# A minibinder against ribosomal protein uL13

The target was large ribosomal subunit protein uL13 from Dichelobacter nodosus.

Target sequence: MFKTYTAAPASVEREWYVIDADGKTLGRLATEVARRLRGKHKPEFTPNIDTGDYVIVINADKIGVTGRKEQDKIYYHHTGYVGSMKSANFSQMQQRNPGRVLEIAVKGMLPKGPLGRAQLKKLKIYAGSEHEHSAQQPTALEI

Starting binder: PEEGEFEDIEEMFERIEEQMPPLAPLYEQLEDMDEPEREEILEAIEERVDEIVIEVFDEAEEHQ

All structures and binding effects described here were predicted by computation, and none was measured.

## Polar contacts along the binder's helices

Round 1 tried L23V/D50S/E51S/I54Q. Binder Leu23 and Ile54 lay against target Met109 and Ile74, respectively, Asp50 hydrogen-bonded to the target backbone at Gly27 and Thr66, and Glu51 had no regular partner. Our model suggested that recognition of the target was essentially unaffected, so the starting design remained the running best. Val23 kept its contact, Ser50 held only target Thr66, and Gln54 grazed target Lys86. Contacts gained elsewhere may have offset the losses.

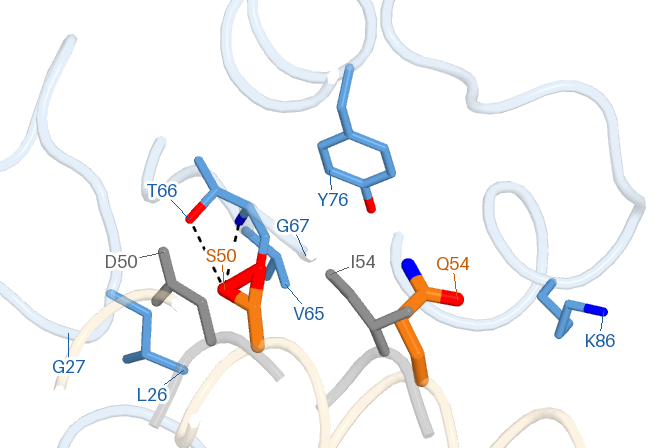
D50S/I54Q near target Gly27, Thr66 and Lys86, with old side chains gray, new ones orange and target residues blue. These views use one predicted model apiece and draw its polar contacts as dashes; the text counts only contacts that most of the models share.

Round 2 brought E10D/Y27F/R38E/A46 in place of Glu46 (E46A). Binder Glu10 had paired with target Arg96 and Arg100, Tyr27 and Glu46 had hydrogen-bonded to target Thr31, and the binder's Arg38 was unengaged. In the prediction, this variant looked like a better binder, and it became the running best. Phe27 settled against target Ala34, Arg35 and Met109, while Glu38 formed a salt bridge with that arginine. Asp10 kept target Arg96, and Ala46 stayed by target Gly27 and Arg28. Reversing a positive charge beside a basic patch plausibly helped, though no mutation was tested alone.

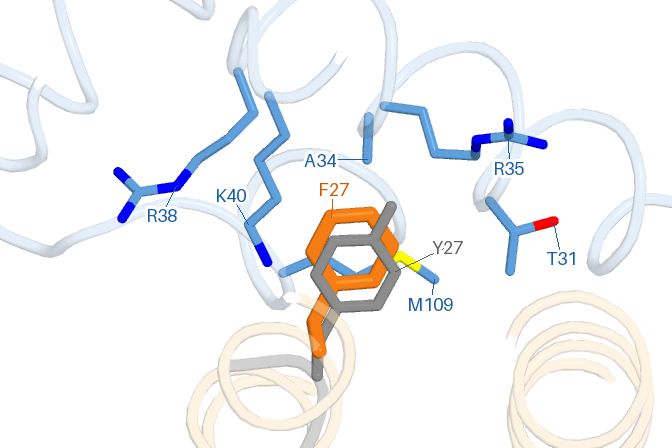
Y27F beside target Thr31, Ala34, Arg35 and Met109.

Round 3 tested D10E/A24S. Binder Asp10 paired with target Arg96, while Ala24 touched target Met109 and made a main-chain hydrogen bond to target Gly108. Carrying these mutations, the modelled complex appeared less stable than the running best. Glu10 regained target Arg100, and Ser24 kept the hydrogen bond but lost the methionine contact. A hydroxyl may suit that nonpolar spot poorly, although Glu10 could share the blame.

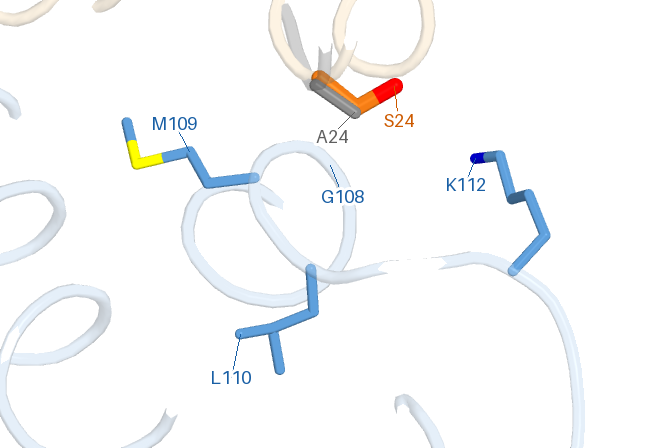
A24S beside target Gly108 and Met109.

## Around target Asn89 and the Thr66 loop

Round 4 made D8R/F57L. Binder Asp8 had no lasting contact, and Phe57 rested on target Lys86, Asn89, Phe90 and Met93. Introducing the pair increased predicted affinity, and both were carried forward. Arg8 hydrogen-bonded to target Asn89 and Gln92, while Leu57 kept all the ring's partners except Met93. Arginine's reach toward those amides offered a likely explanation, but leucine may also have fitted better.

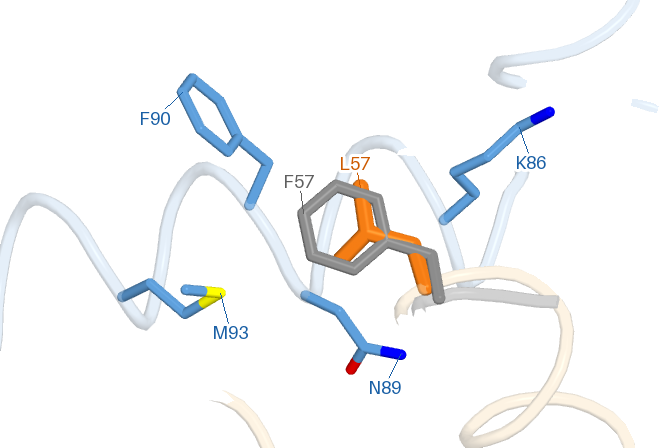
F57L among target Lys86, Asn89, Phe90 and Met93.

Round 5 combined E17W/D50T/I54Y/Q64I. Binder Glu17 bridged target Arg100 and Lys107, Asp50 held the target backbone, Ile54 touched target Lys86, and Gln64 hydrogen-bonded to target Asn89. With these mutations, the predicted association seemed to deteriorate sharply. The binder could not be placed reliably, so lost polar pairing and added bulk were only possible causes.

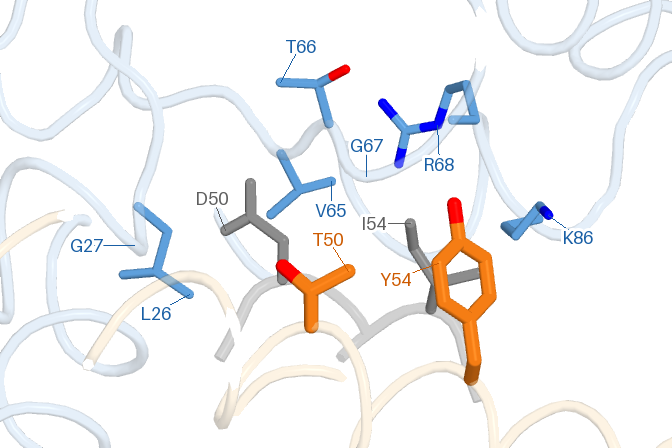
D50T/I54Y overlaid on the earlier pose, near target Gly27, Thr66 and Lys86.

Round 6 tried I9L/M20W/L23S/L57W. Binder Ile9 lay on target Gln92, Met93 and Arg96, Met20 on target Ile104 and Ala105, Leu23 on target Met109, and Leu57 by target Phe90. If these were made, binding was expected to be far poorer. No dependable arrangement emerged; perhaps the tryptophans were too large for sites already filled.

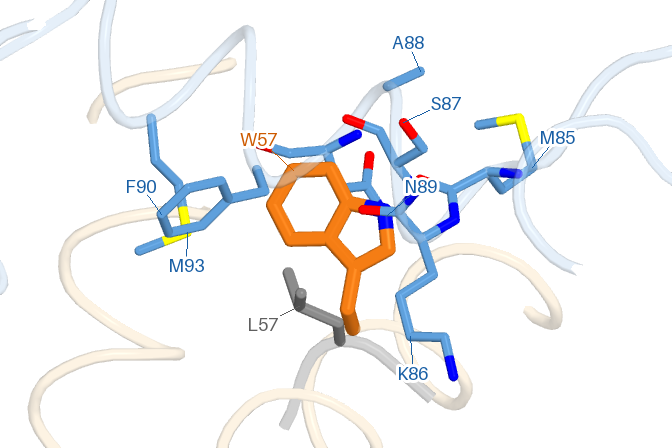
L57W overlaid on the earlier pose, near target Lys86, Asn89 and Phe90.

Round 7 paired D10E/D50S, altering the binder aspartates that held target Arg96 and the backbone of target Gly27 and Thr66. Our model suggested that this greatly hindered recognition, and it gave no trustworthy placement. Ser50 had been tolerated in round 1, even alongside Glu10, so the cost apparently depended on the surrounding sequence.

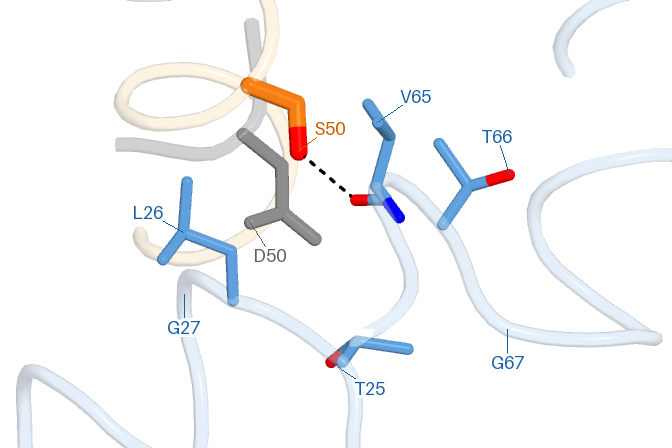
D50S near target Gly27, Val65 and Thr66.

## The surface from target Met85 to Met109

Round 8 introduced M12I/I16W/E17W/E31R. Binder Met12 and Ile16 covered target Met93, Glu17 paired with target Arg100 and Lys107, and Glu31 lay against target Lys40. The modelled variant looked like a much worse binder than the running best. The binder shifted: Ile12 and Trp16 had no steady partners, Trp17 met target Met109, and Arg31 only brushed target Lys40 and His41. Extra bulk and the loss of acids facing basic residues probably disturbed the fit.

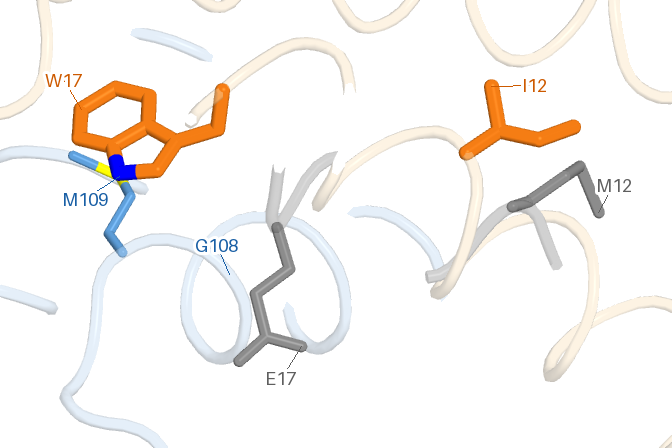
E17W/M12I with target Gly108 and Met109, the old binder superposed on the new pose.

Round 9 tested M20L/E61L. Binder Met20 spanned target Ile104 and Ala105, and Glu61 touched target Met85. Carrying both leucines, the computed complex appeared less stable than the running best. Leu61 added target Lys86, but Leu20 lost target Ala105. Branched leucine may have lacked methionine's reach, and removing an acid near a lysine may also have cost something.

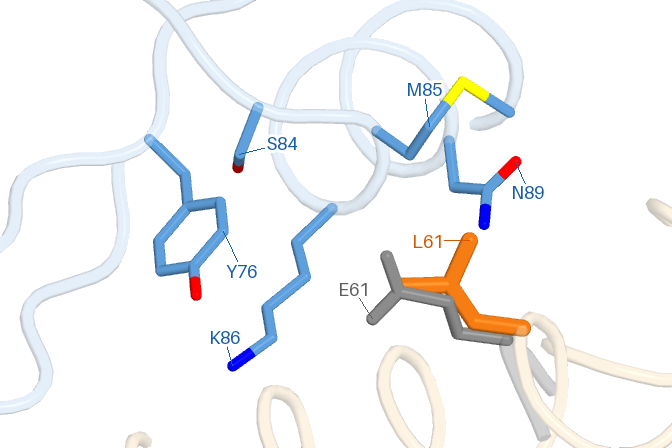
E61L beside target Met85 and Lys86.

Round 10 made E5D/I9V/A60G/E61L. Binder Glu5 and Ala60 skimmed target Gln92 and Asn89, respectively, Ile9 sat on target Gln92, Met93 and Arg96, and Glu61 on target Met85. Introducing these mutations decreased predicted affinity. Gly60 lost its faint contact while the others kept their partners, so the contacts explained little. Glycine may have weakened the binder's second helix.

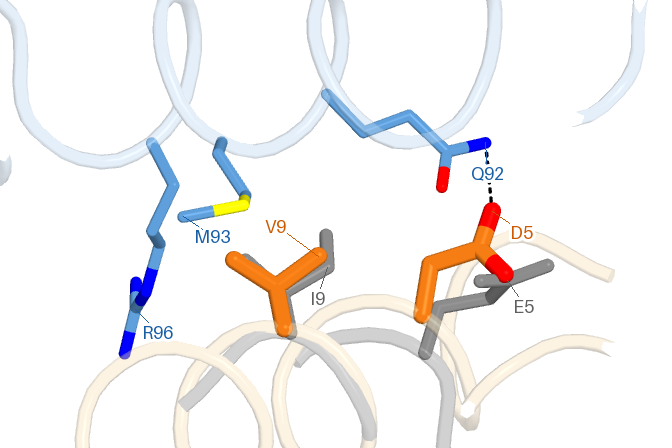
I9V/E5D beside target Gln92, Met93 and Arg96.

Round 11 tried F6L/A24G/L42A/L57T. These binder positions rested, in order, against target Arg96, Met109, Arg35 and the Lys86, Asn89 and Phe90 patch. With the smaller residues, the modelled association seemed to deteriorate severely. Leu6 kept its partner, but Gly24 and Ala42 scarcely reached the target, and Thr57 lost target Lys86 despite gaining a backbone hydrogen bond with target Asn89. Thinner nonpolar packing was the likely cause.

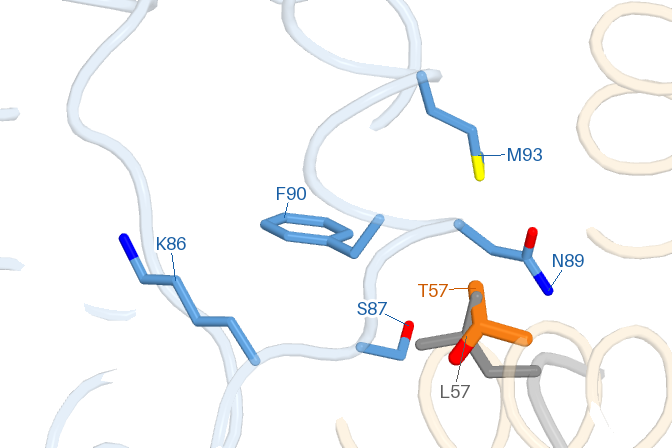
L57T among target Lys86, Asn89 and Phe90.

Round 12 combined I16L/A46L/L57D/Q64L. Binder Ile16 touched target Met93, Ala46 faced target Gly27, Leu57 lay by target Phe90, and Gln64 bonded to target Asn89. If these were made, binding was predicted to be much poorer. No reliable complex was obtained. A carboxylate beside the target's phenylalanine could have been costly, as could a leucine crowding its glycine.

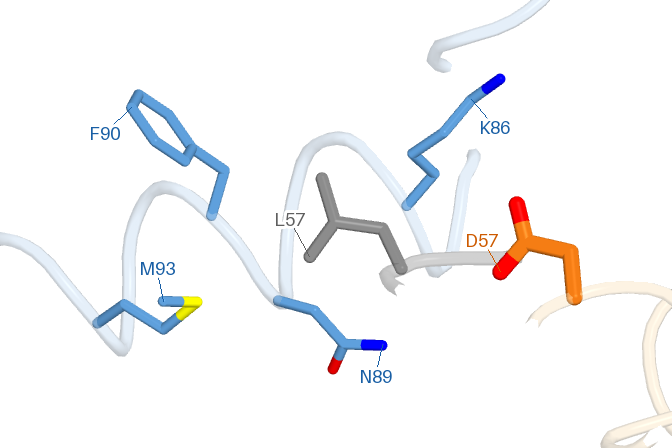
L57D overlaid on the earlier pose, near target Asn89, Phe90 and Met93.

## The helix at target Leu26 and the interface edges

Round 13 tested V49I/E51D. Binder Val49 touched target Leu26 and Gly27, while Glu51 had no consistent partner. Our model suggested that the pair enhanced recognition, and this became the running best. Ile49 kept those contacts and also reached target Ala105 and Met109, while Asp51 lay against target Arg68. The extra carbon plausibly filled a nonpolar gap between target helices, though the aspartate may have contributed.

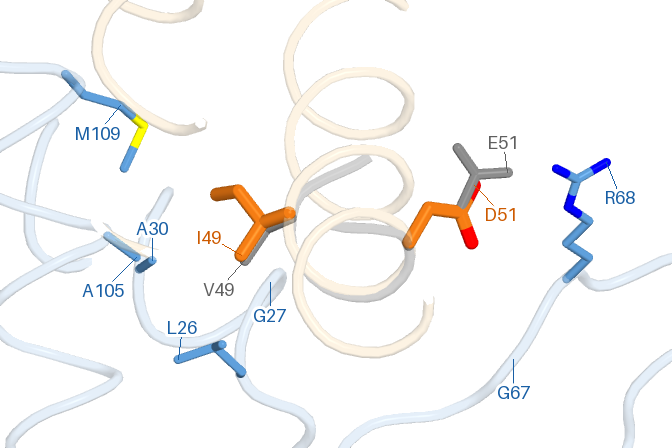
V49I/E51D among target Leu26, Arg68, Ala105 and Met109.

Round 14 made E47D/D50N. Binder Glu47 was unengaged, and Asp50 bonded to the backbone of target Gly27 and touched target Val65. In the prediction, the variant looked like a worse binder than the running best. Asp47 stayed free and Asn50 added target Thr66, so the contacts did not explain the decline. Losing a negative charge near this basic surface was one possibility.

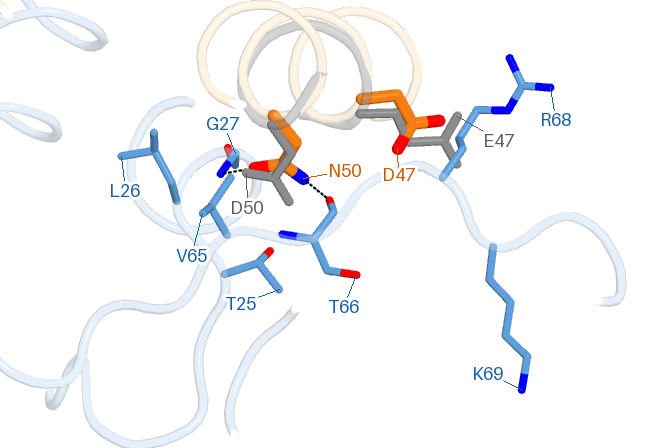
D50N/E47D near target Gly27, Val65, Thr66 and Arg68.

Round 15 tried R8E/M12K. Binder Arg8 hydrogen-bonded to target Asn89 and Gln92, and Met12 lay across target Asn89 and Met93. Carrying these mutations, the predicted complex appeared far less stable than the running best. Glu8 lost its hold, and Lys12 kept only target Met93. Both the missing hydrogen bonds and a charge on a nonpolar surface could have mattered.

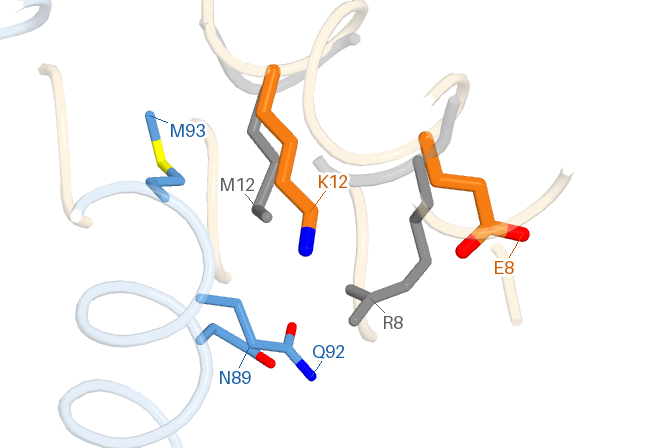
M12K/R8E beside target Asn89, Gln92 and Met93.

Round 16 introduced D34G/I45V. Asp34, in the loop between the binder's helices, had no stable target contact, and Ile45 leaned on target Thr31. These mutations greatly decreased predicted affinity, leaving no credible placement to inspect. A looser loop or poorer packing from the shorter valine might have been responsible.

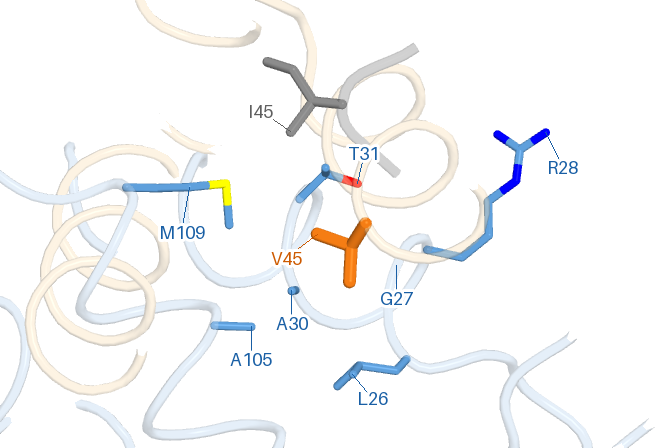
I45V overlaid on the earlier pose, near target Gly27, Ala30 and Thr31.

## The whole interface

The best design came from round 13, carried D8R/E10D/Y27F/R38E/E46A/V49I/E51D/F57L, and was predicted to bind far better than the start, with a confidently modelled interface.

Final binder: PEEGEFERIDEMFERIEEQMPPLAPLFEQLEDMDEPEEEEILEAIAERIDDIVIEVLDEAEEHQ

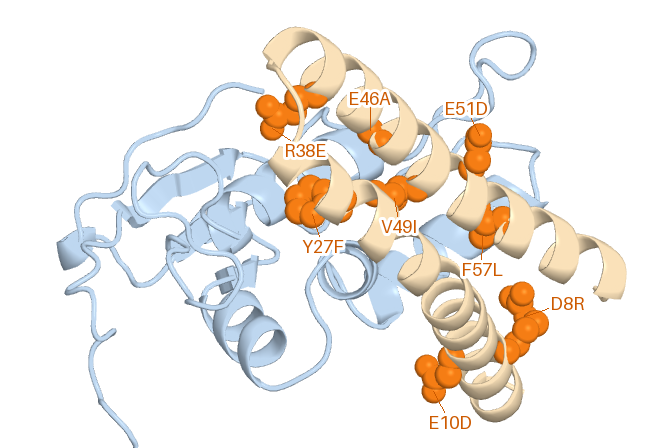
The final complex, with the target pale blue, the binder pale orange and side chains that differ from the start as orange spheres.

The predictions favored a closely fitted nonpolar core. Binder Ile9, Met12, Phe13 and Ile16 surrounded target Met93, and Met20 reached target Ile104 and Ala105. Binder Leu23, Ala24, Phe27 and Ile49 gathered around target Met109, with small Ala46 against target Gly27 and medium-sized Leu57 against target Phe90.

Around that core, they favored acids at binder positions 10, 17, 31, 38, 51 and 58, facing the target's arginines and lysines. They also favored Asp50 against the backbone of target Gly27, and a long hydrogen-bond donor, Arg8, toward target Asn89 and Gln92. Because mutations always came in groups, each preference remained an inference. On that footing, the predictions argued against putting tryptophans into the interface, shrinking or charging its nonpolar residues, removing acids near basic partners, and introducing glycines.